Substitutions in a minibinder against an anti-sigma factor antagonist

The target is an anti-sigma factor antagonist with this sequence: MNGQSSNQPFIVRAHGEIDLDAAPSLRRALATALESHREVVLDLSEVTFMDCAGLGALVRARAQADRCGARLVLRGAGRRVVRLLKLTGLHRRLAVEP

The starting design is a 94-residue minibinder: SKLTPEEIADQKKAMAKLYAKMTPEQKAEADKLMAFIADVAKNGSKRELGRVFRKVVRELLDKLDELGDKATEPDEAYISYILTGPLLIWLAAN

Folding the sequences together gives this model.
């Protein structure tokens, strides 16, 4: 990568169930990535379940991205995760891509 | 790592709109469930709260899948309310 005229997004990959047990590790990975990169993609294509703890990690990561001037993009979320984002209104506050 | 006052106000406004769409029976049920979750968040262990979150979210999404096209606007409002409320409680506890 040259840093002058182009950026490559940094990809954080999650898998399985993002609940109370997994959310802290996800939050730390996103926080670290956002400290060092202008664009971070969270790949959710292998995530099978997410609850309020998982959603909390996403909310906090978005707040950090805003503070750091970075962009957080969610990619590949499955049907249940998309429904959860819509039902909580977070789909309007997070950048979500297929 | 904290919600801003504006973000809190936005979420509270969204919650009020959802609550208004629910039936009286759903409002009563939501009030009881939210009080229970709030009590666990205050007086229970972190592990206990996690078990409650997993159960609530899984059961609500299973119900939406079961209802399919039969889900009414009050049903969707109830489910959105019960998903959003615990999220706010979790974020406040950090």
């Amino acid at each position: 990568m040259n840093g002058q005229s182009s950026n490559q997004p940094f990809i954080v990959r999650a898998h399985g169930e993002i609940d109370l047990d997994a959310a802290p590790s996800l939050r730390r990975a996103l926080a670290t990535a956002l400290e060092s990169h202008r664009e971070v993609v969270l790949d959710l294509s292998e995530v099978t379940f997410m609850d309020c703890a998982g959603l909390g990690a996403l909310v906090r990561a978005r707040a950090q991205a805003d503070r750091c001037g970075a962009r957080l993009v969610l990619r590949g979320a499955g049907r249940r995760v998309v429904r959860l984002l819509k039902l909580t209104g977070l789909h309007r506050r997070l950048a979500v891509e297929p | 790592s904290k919600l801003t006052p504006e973000e809190i106000a936005d979420q509270k406004k969204a919650m009020a709109k959802l609550y208004a769409k629910m039936t009286p029976e759903q409002k009563a049920e939501a009030d009881k469930l939210m009080a229970f979750i709030a009590d666990v968040a205050k007086n229970g262990s972190k592990r206990e709260l996690g078990r409650v979150f997993r159960k609530v979210v899984r059961e609500l999404l299973d119900k939406l899948d079961e209802l399919g096209d039969k889900a009414t606007e009050p049903d969707e409002a109830y489910i959105s309310y019960i998903l959003t409320g615990p999220l706010l409680i979790w974020l406040a506890a950090n």

All structures and changes in binding described here are computational predictions, not experimental observations.

The first design carries Leu91→Lys and ranks worse than the start. In the binder's fourth helix, Leu91 rests against the target's Gly56, Val59 and Arg60, with a backbone hydrogen bond to Arg60. The lysine variant has no reliably predicted pose, plausibly because a charged group suits this largely nonpolar patch poorly. The start remains the working design, the one on which each new variant is built and against which it is judged.

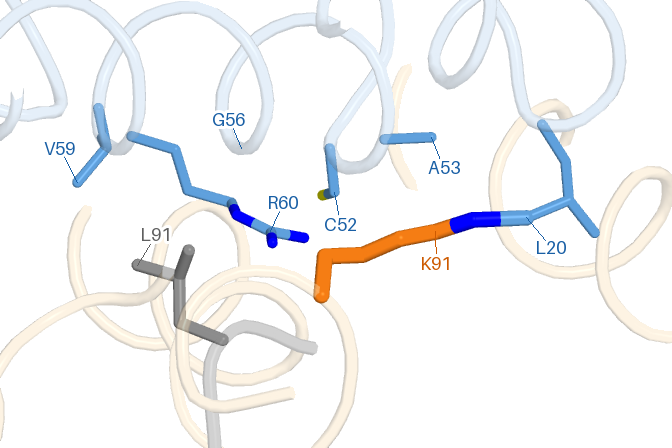
Leu91→Lys near target Gly56, Val59 and Arg60, with the old side chain in gray, the new one in orange and target residues in blue. Here and below, any dashes link polar atoms that lie close in one sampled model; the discussion ignores those that don't recur across predictions.

Ser80→Tyr, in the same helix, is predicted to weaken binding. The serine touches the target's Leu87 and hydrogen bonds to its backbone. With tyrosine the binder's placement is uncertain, but a likely explanation is that a hydroxyl at the end of a bulky ring cannot replace one held close to the helix.

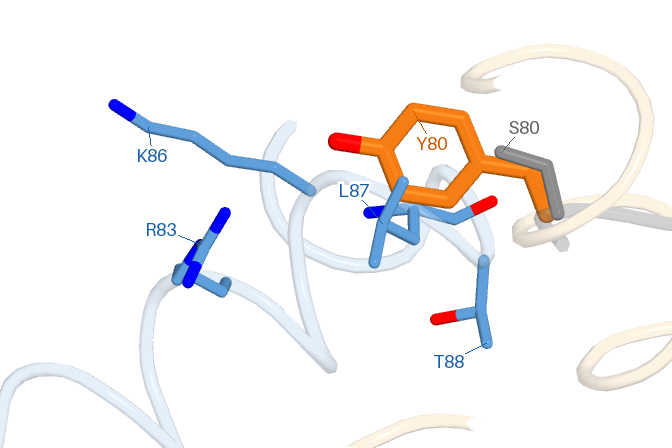
Ser80→Tyr, overlaid on the earlier design's pose, beside target Arg83, Lys86, Leu87 and Thr88.

Val57→Ile, in the binder's third helix, also ranks worse. Valine lies against Phe49 and Asp51 in a target loop. Isoleucine adds only one carbon, yet no dependable complex emerges, which suggests that there is little spare room here.

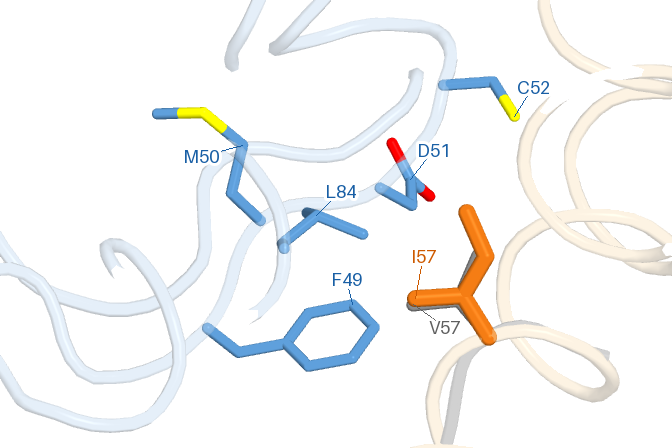
Val57→Ile with target Phe49, Met50, Asp51, Cys52 and Leu84.

With Asp65→Gly, predicted binding weakens. This third-helix aspartate forms salt bridges with the target's Arg79, Arg80 and Arg83. The variant cannot be placed with confidence, but glycine has no charge to offer that arginine cluster, and its flexibility may also loosen the helix.

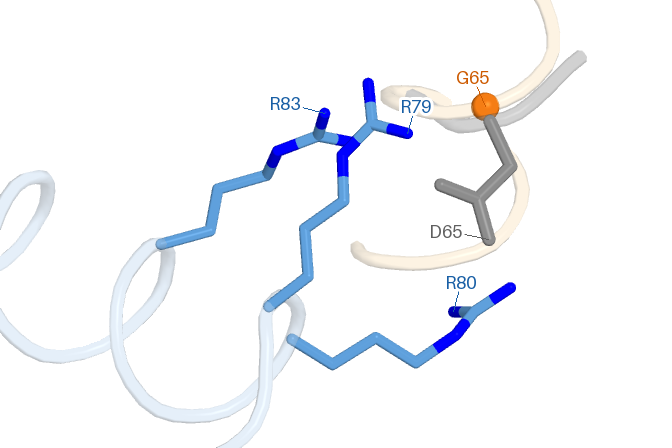
Asp65→Gly facing target Arg79, Arg80 and Arg83.

One turn back along the helix, Asp62→Gln ranks worse. Asp62 makes a salt bridge with the target's Arg80, whereas the glutamine design yields no trustworthy pose. Glutamine is both neutral and longer, so either difference could be responsible.

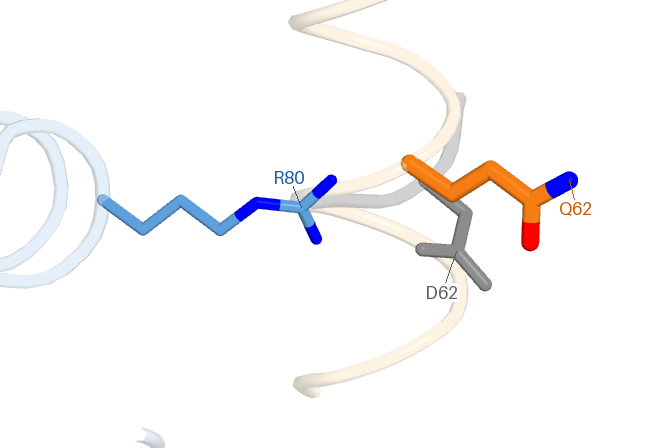
Asp62→Gln beside target Arg80.

Asp62→Glu is predicted to weaken binding as well, and its pose is likewise unresolved. Glutamate retains the negative charge, so charge alone appears insufficient. The pairing with target Arg80 may depend on where the shorter aspartate holds its carboxylate.

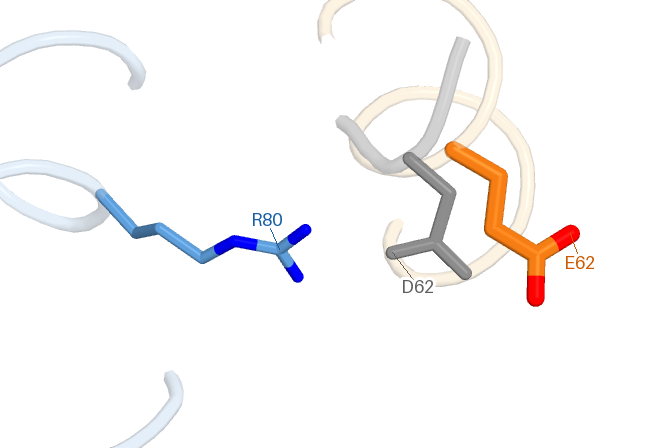
Asp62→Glu, superimposed on the earlier design's pose, with target Arg80.

Arg54→Lys, also in the third helix, ranks far better. Arginine forms salt bridges with the target's Glu17 and Asp19 and leans on Asp19 and Phe49. Lysine keeps those salt bridges and the Phe49 contact. Its smaller charged tip may fit the acidic loop more comfortably, though such similar contacts do not explain the size of the gain. The Lys54 variant becomes the working design.

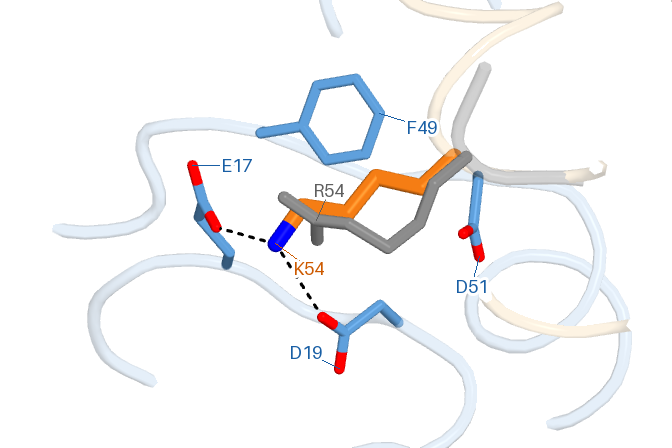
Arg54→Lys among target Glu17, Asp19, Phe49 and Asp51.

The next design combines Ser80→Trp with Trp90→Leu and ranks far worse. In the fourth helix, Ser80 bonds to the backbone of target Leu87, while Trp90 covers target Leu20 and Ala53. No convincing pose is found for the variant. Crowding at position 80 would agree with the tyrosine result, and leucine at 90 offers less nonpolar surface, but the two effects cannot be separated.

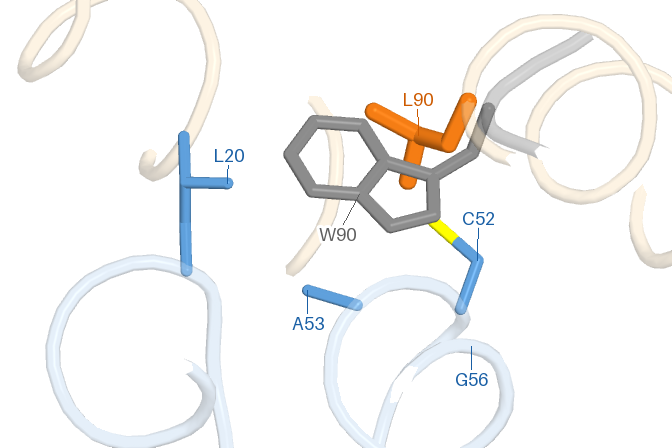
Trp90→Leu near target Leu20, Cys52, Ala53 and Gly56.

Together, Ser1→Tyr and Arg58→Tyr are predicted to weaken binding greatly. At the binder's N-terminus, a backbone hydrogen bond to target Arg60 gives way to tyrosine packing against Arg60 and Ala63. In the third helix, Arg58 pairs with target Glu17 and lies against Phe49. Tyr58 touches both, but makes a hydrogen bond where the salt bridge was. Losing that charge is a plausible cost, although the terminal substitution may contribute.

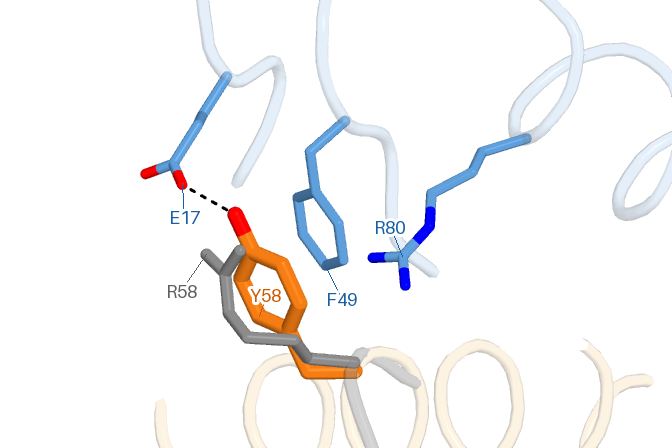
Arg58→Tyr with target Glu17, Phe49 and Arg80.

A design with Glu7→Arg and Arg58→Leu ranks far worse. Glu7, in the binder's first helix, forms a salt bridge with target Arg93, and arginine there puts like charges side by side. Leu58 still touches target Phe49 but cannot pair with Glu17. New packing appears elsewhere, from binder Val57 and Leu61 onto target Leu84 and from binder Ile79 onto target Leu87. It apparently fails to offset the lost charge pairs, whose individual importance is unknown.

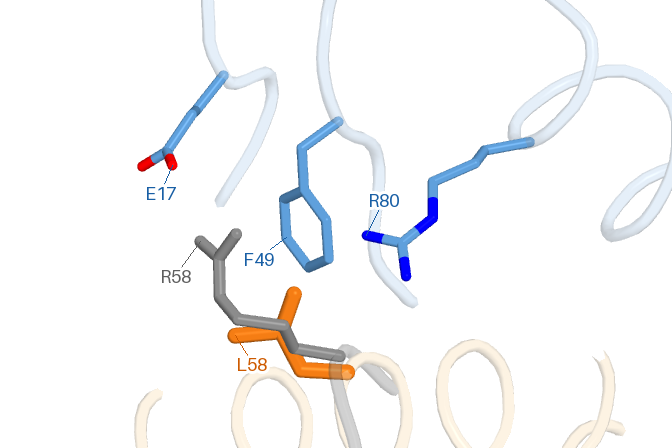
Arg58→Leu with target Glu17, Phe49 and Arg80.

Gly50→Phe, in the third helix, weakens predicted binding. Glycine only grazes the target's Leu20 and Asp51, while phenylalanine settles against Leu20 and Ala53. However, binder Phe53 loses its packing with target Cys52, as does binder Ser80 with target Leu87. The ring may be gaining local contact by propping other parts of the interface apart.

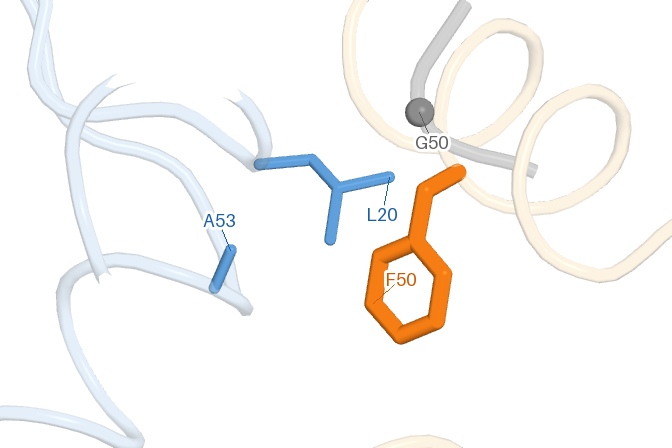
Gly50→Phe beside target Leu20 and Ala53.

Val57→Met ranks far worse. Methionine keeps valine's contact with target Asp51 but exchanges Phe49 for Cys52. Binder Leu61 now meets Phe49, and binder Arg58 ends up near the similarly charged target Arg80. Taken with the isoleucine result, this points to a site sized for valine, where anything larger disturbs the neighbors.

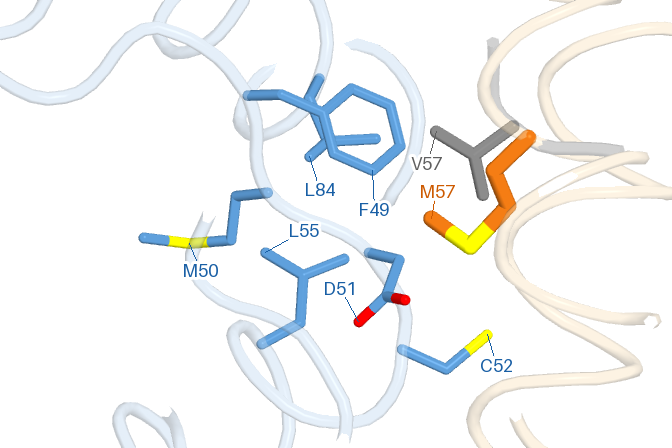
Val57→Met among target Phe49, Asp51, Cys52, Leu55 and Leu84.

Leu3→Tyr, in the binder's N-terminal loop, leaves the ranking essentially unchanged. Both side chains touch target Val59, and tyrosine also reaches target Leu90, while binder Glu7 gains a salt bridge with target Arg62. The added contacts bring no clear benefit, so the working design keeps leucine.

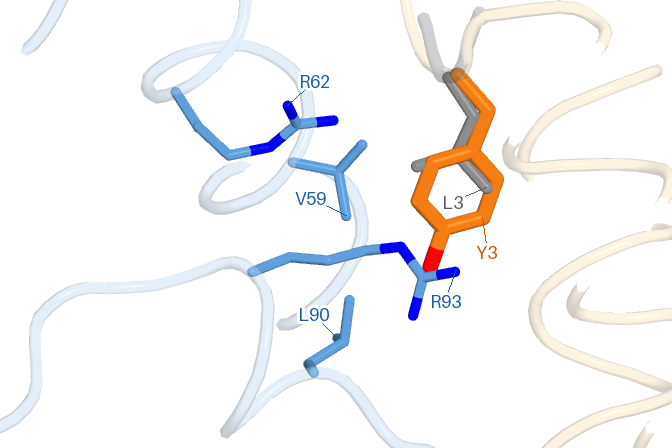
Leu3→Tyr near target Val59, Arg62, Leu90 and Arg93.

Phe53→Lys is predicted to weaken binding sharply. The phenylalanine projects from the third helix onto the target's Cys52, and with lysine the binder has no well-defined placement. Replacing an aromatic face with a flexible, charged chain probably sacrifices packing and puts a charge where water has poor access.

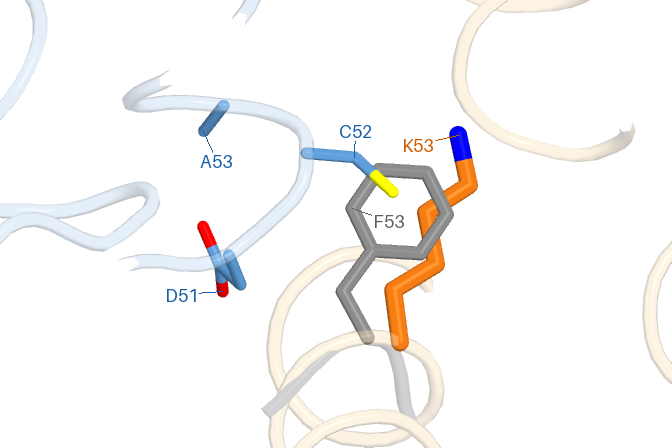
Phe53→Lys beside target Asp51, Cys52 and Ala53.

The Asp62→Asn design ranks worse. Asparagine is about the size of aspartate and still reaches target Arg80, but through a hydrogen bond instead of a salt bridge. Alongside the glutamine and glutamate results, this suggests that position 62 needs both a short side chain and a negative charge.

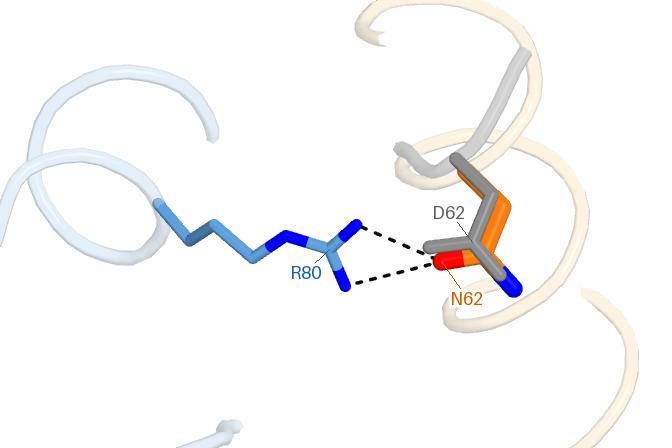
Asp62→Asn next to target Arg80.

Next door, Leu61→Lys ranks far worse. Leucine lies against the target's Arg80, whereas lysine makes no consistent target contact and the binder adopts a different pose. Repulsion from that arginine-rich stretch of the target is a reasonable explanation.

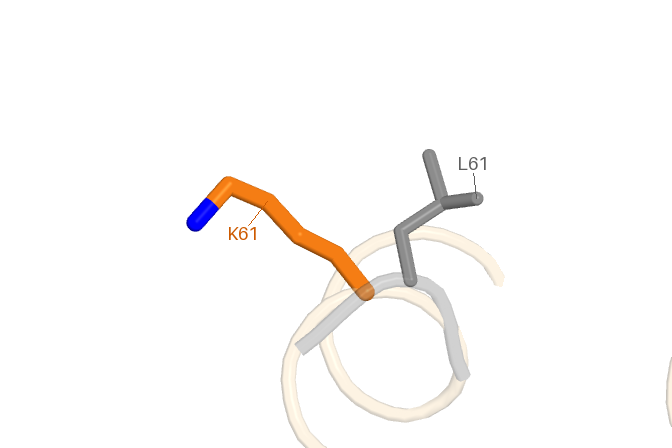
Leu61→Lys, with the old binder overlaid on the new pose and no target residue near enough to be drawn.

Pairing Lys2→Gly with Arg47→Glu is predicted to strengthen binding. Lys2, in the N-terminal loop, holds a positive charge near target Arg60. Glycine removes it and makes a backbone hydrogen bond to target Arg62. Position 47, in the third helix, only brushes target Leu20 before and after. Elsewhere, binder Glu7 gains a salt bridge with Arg62, and binder Leu91 slips off target Val59. Both substitutions make the binder less positive, which may suit the target's arginines, but neither is tested alone. Both enter the working design.

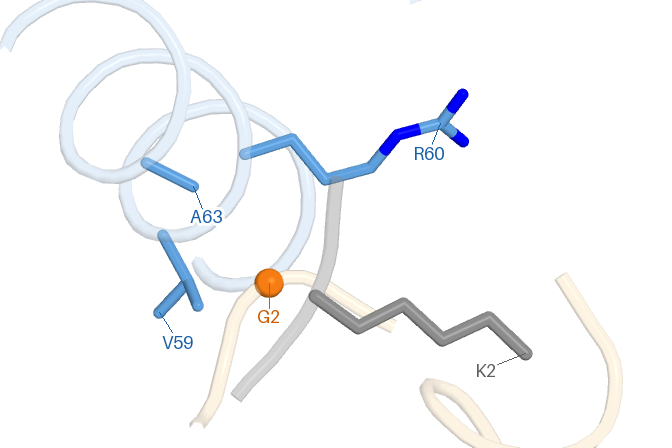
Lys2→Gly near target Val59, Arg60 and Ala63.

Pro86→Gly, in the fourth helix, ranks better and is kept. Neither residue makes more than glancing contact with target Cys52, but binder Leu91 regains its packing against target Val59. The benefit is probably indirect: proline interrupts helical hydrogen bonding, and removing it may let the end of the helix sit better on the target.

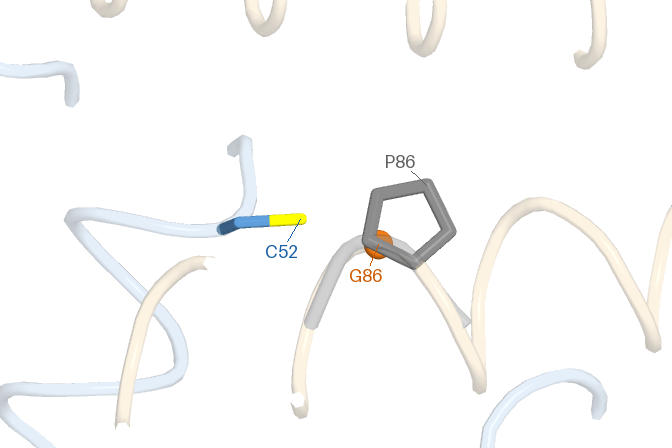
Pro86→Gly beside target Cys52.

The best design overall carries Lys2→Gly, Arg47→Glu, Arg54→Lys and Pro86→Gly, and it ranks far better than the start, with a confidently predicted interface. Its sequence is: SGLTPEEIADQKKAMAKLYAKMTPEQKAEADKLMAFIADVAKNGSKEELGRVFKKVVRELLDKLDELGDKATEPDEAYISYILTGGLLIWLAAN

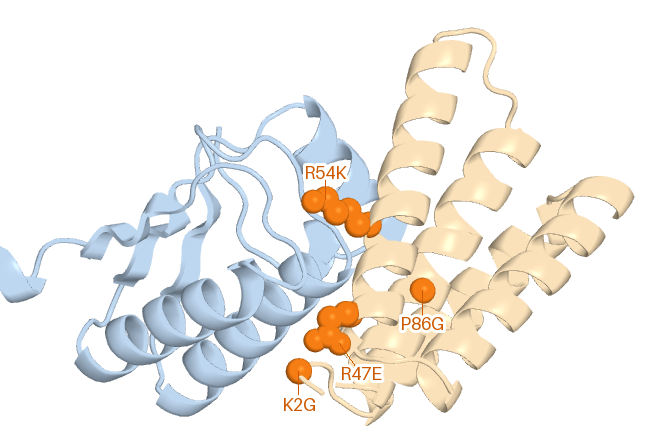
The whole final complex, with the target in pale blue, the binder in pale orange and side chains that differ from the start as orange spheres.

For this target, the predictions favor a closely fitted nonpolar center. Binder Phe53 covers target Cys52, and Val57, preferred over both larger replacements, fits against target Phe49 and Asp51. From the fourth helix, Leu83 meets target Leu84 and Leu87, the binder's own Leu87 meets target Cys52, Leu55 and Leu90, Trp90 spans target Leu20, Cys52 and Ala53, and Leu91 rests on target Val59. The binder's small, polar Ser80 and Thr84 hydrogen bond to the backbone of target Leu87.

Around that center, they favor matched charges. The target's Glu17 and Asp19 call for positive partners, with lysine preferred at binder position 54 and arginine retained at 58. The target's Arg79, Arg80 and Arg83 are served by the binder's short, acidic Asp62 and Asp65, while binder Glu7 pairs with target Arg62 and Arg93, and binder Asp10 with Arg93.

The predictions argue against lysine in place of the binder's nonpolar Phe53, Leu61 or Leu91, against extra bulk at positions 50, 57 and 80, and against proline at 86. They also suggest keeping positive charge away from the target's arginines, and judging any new contact by what it costs the rest of the interface.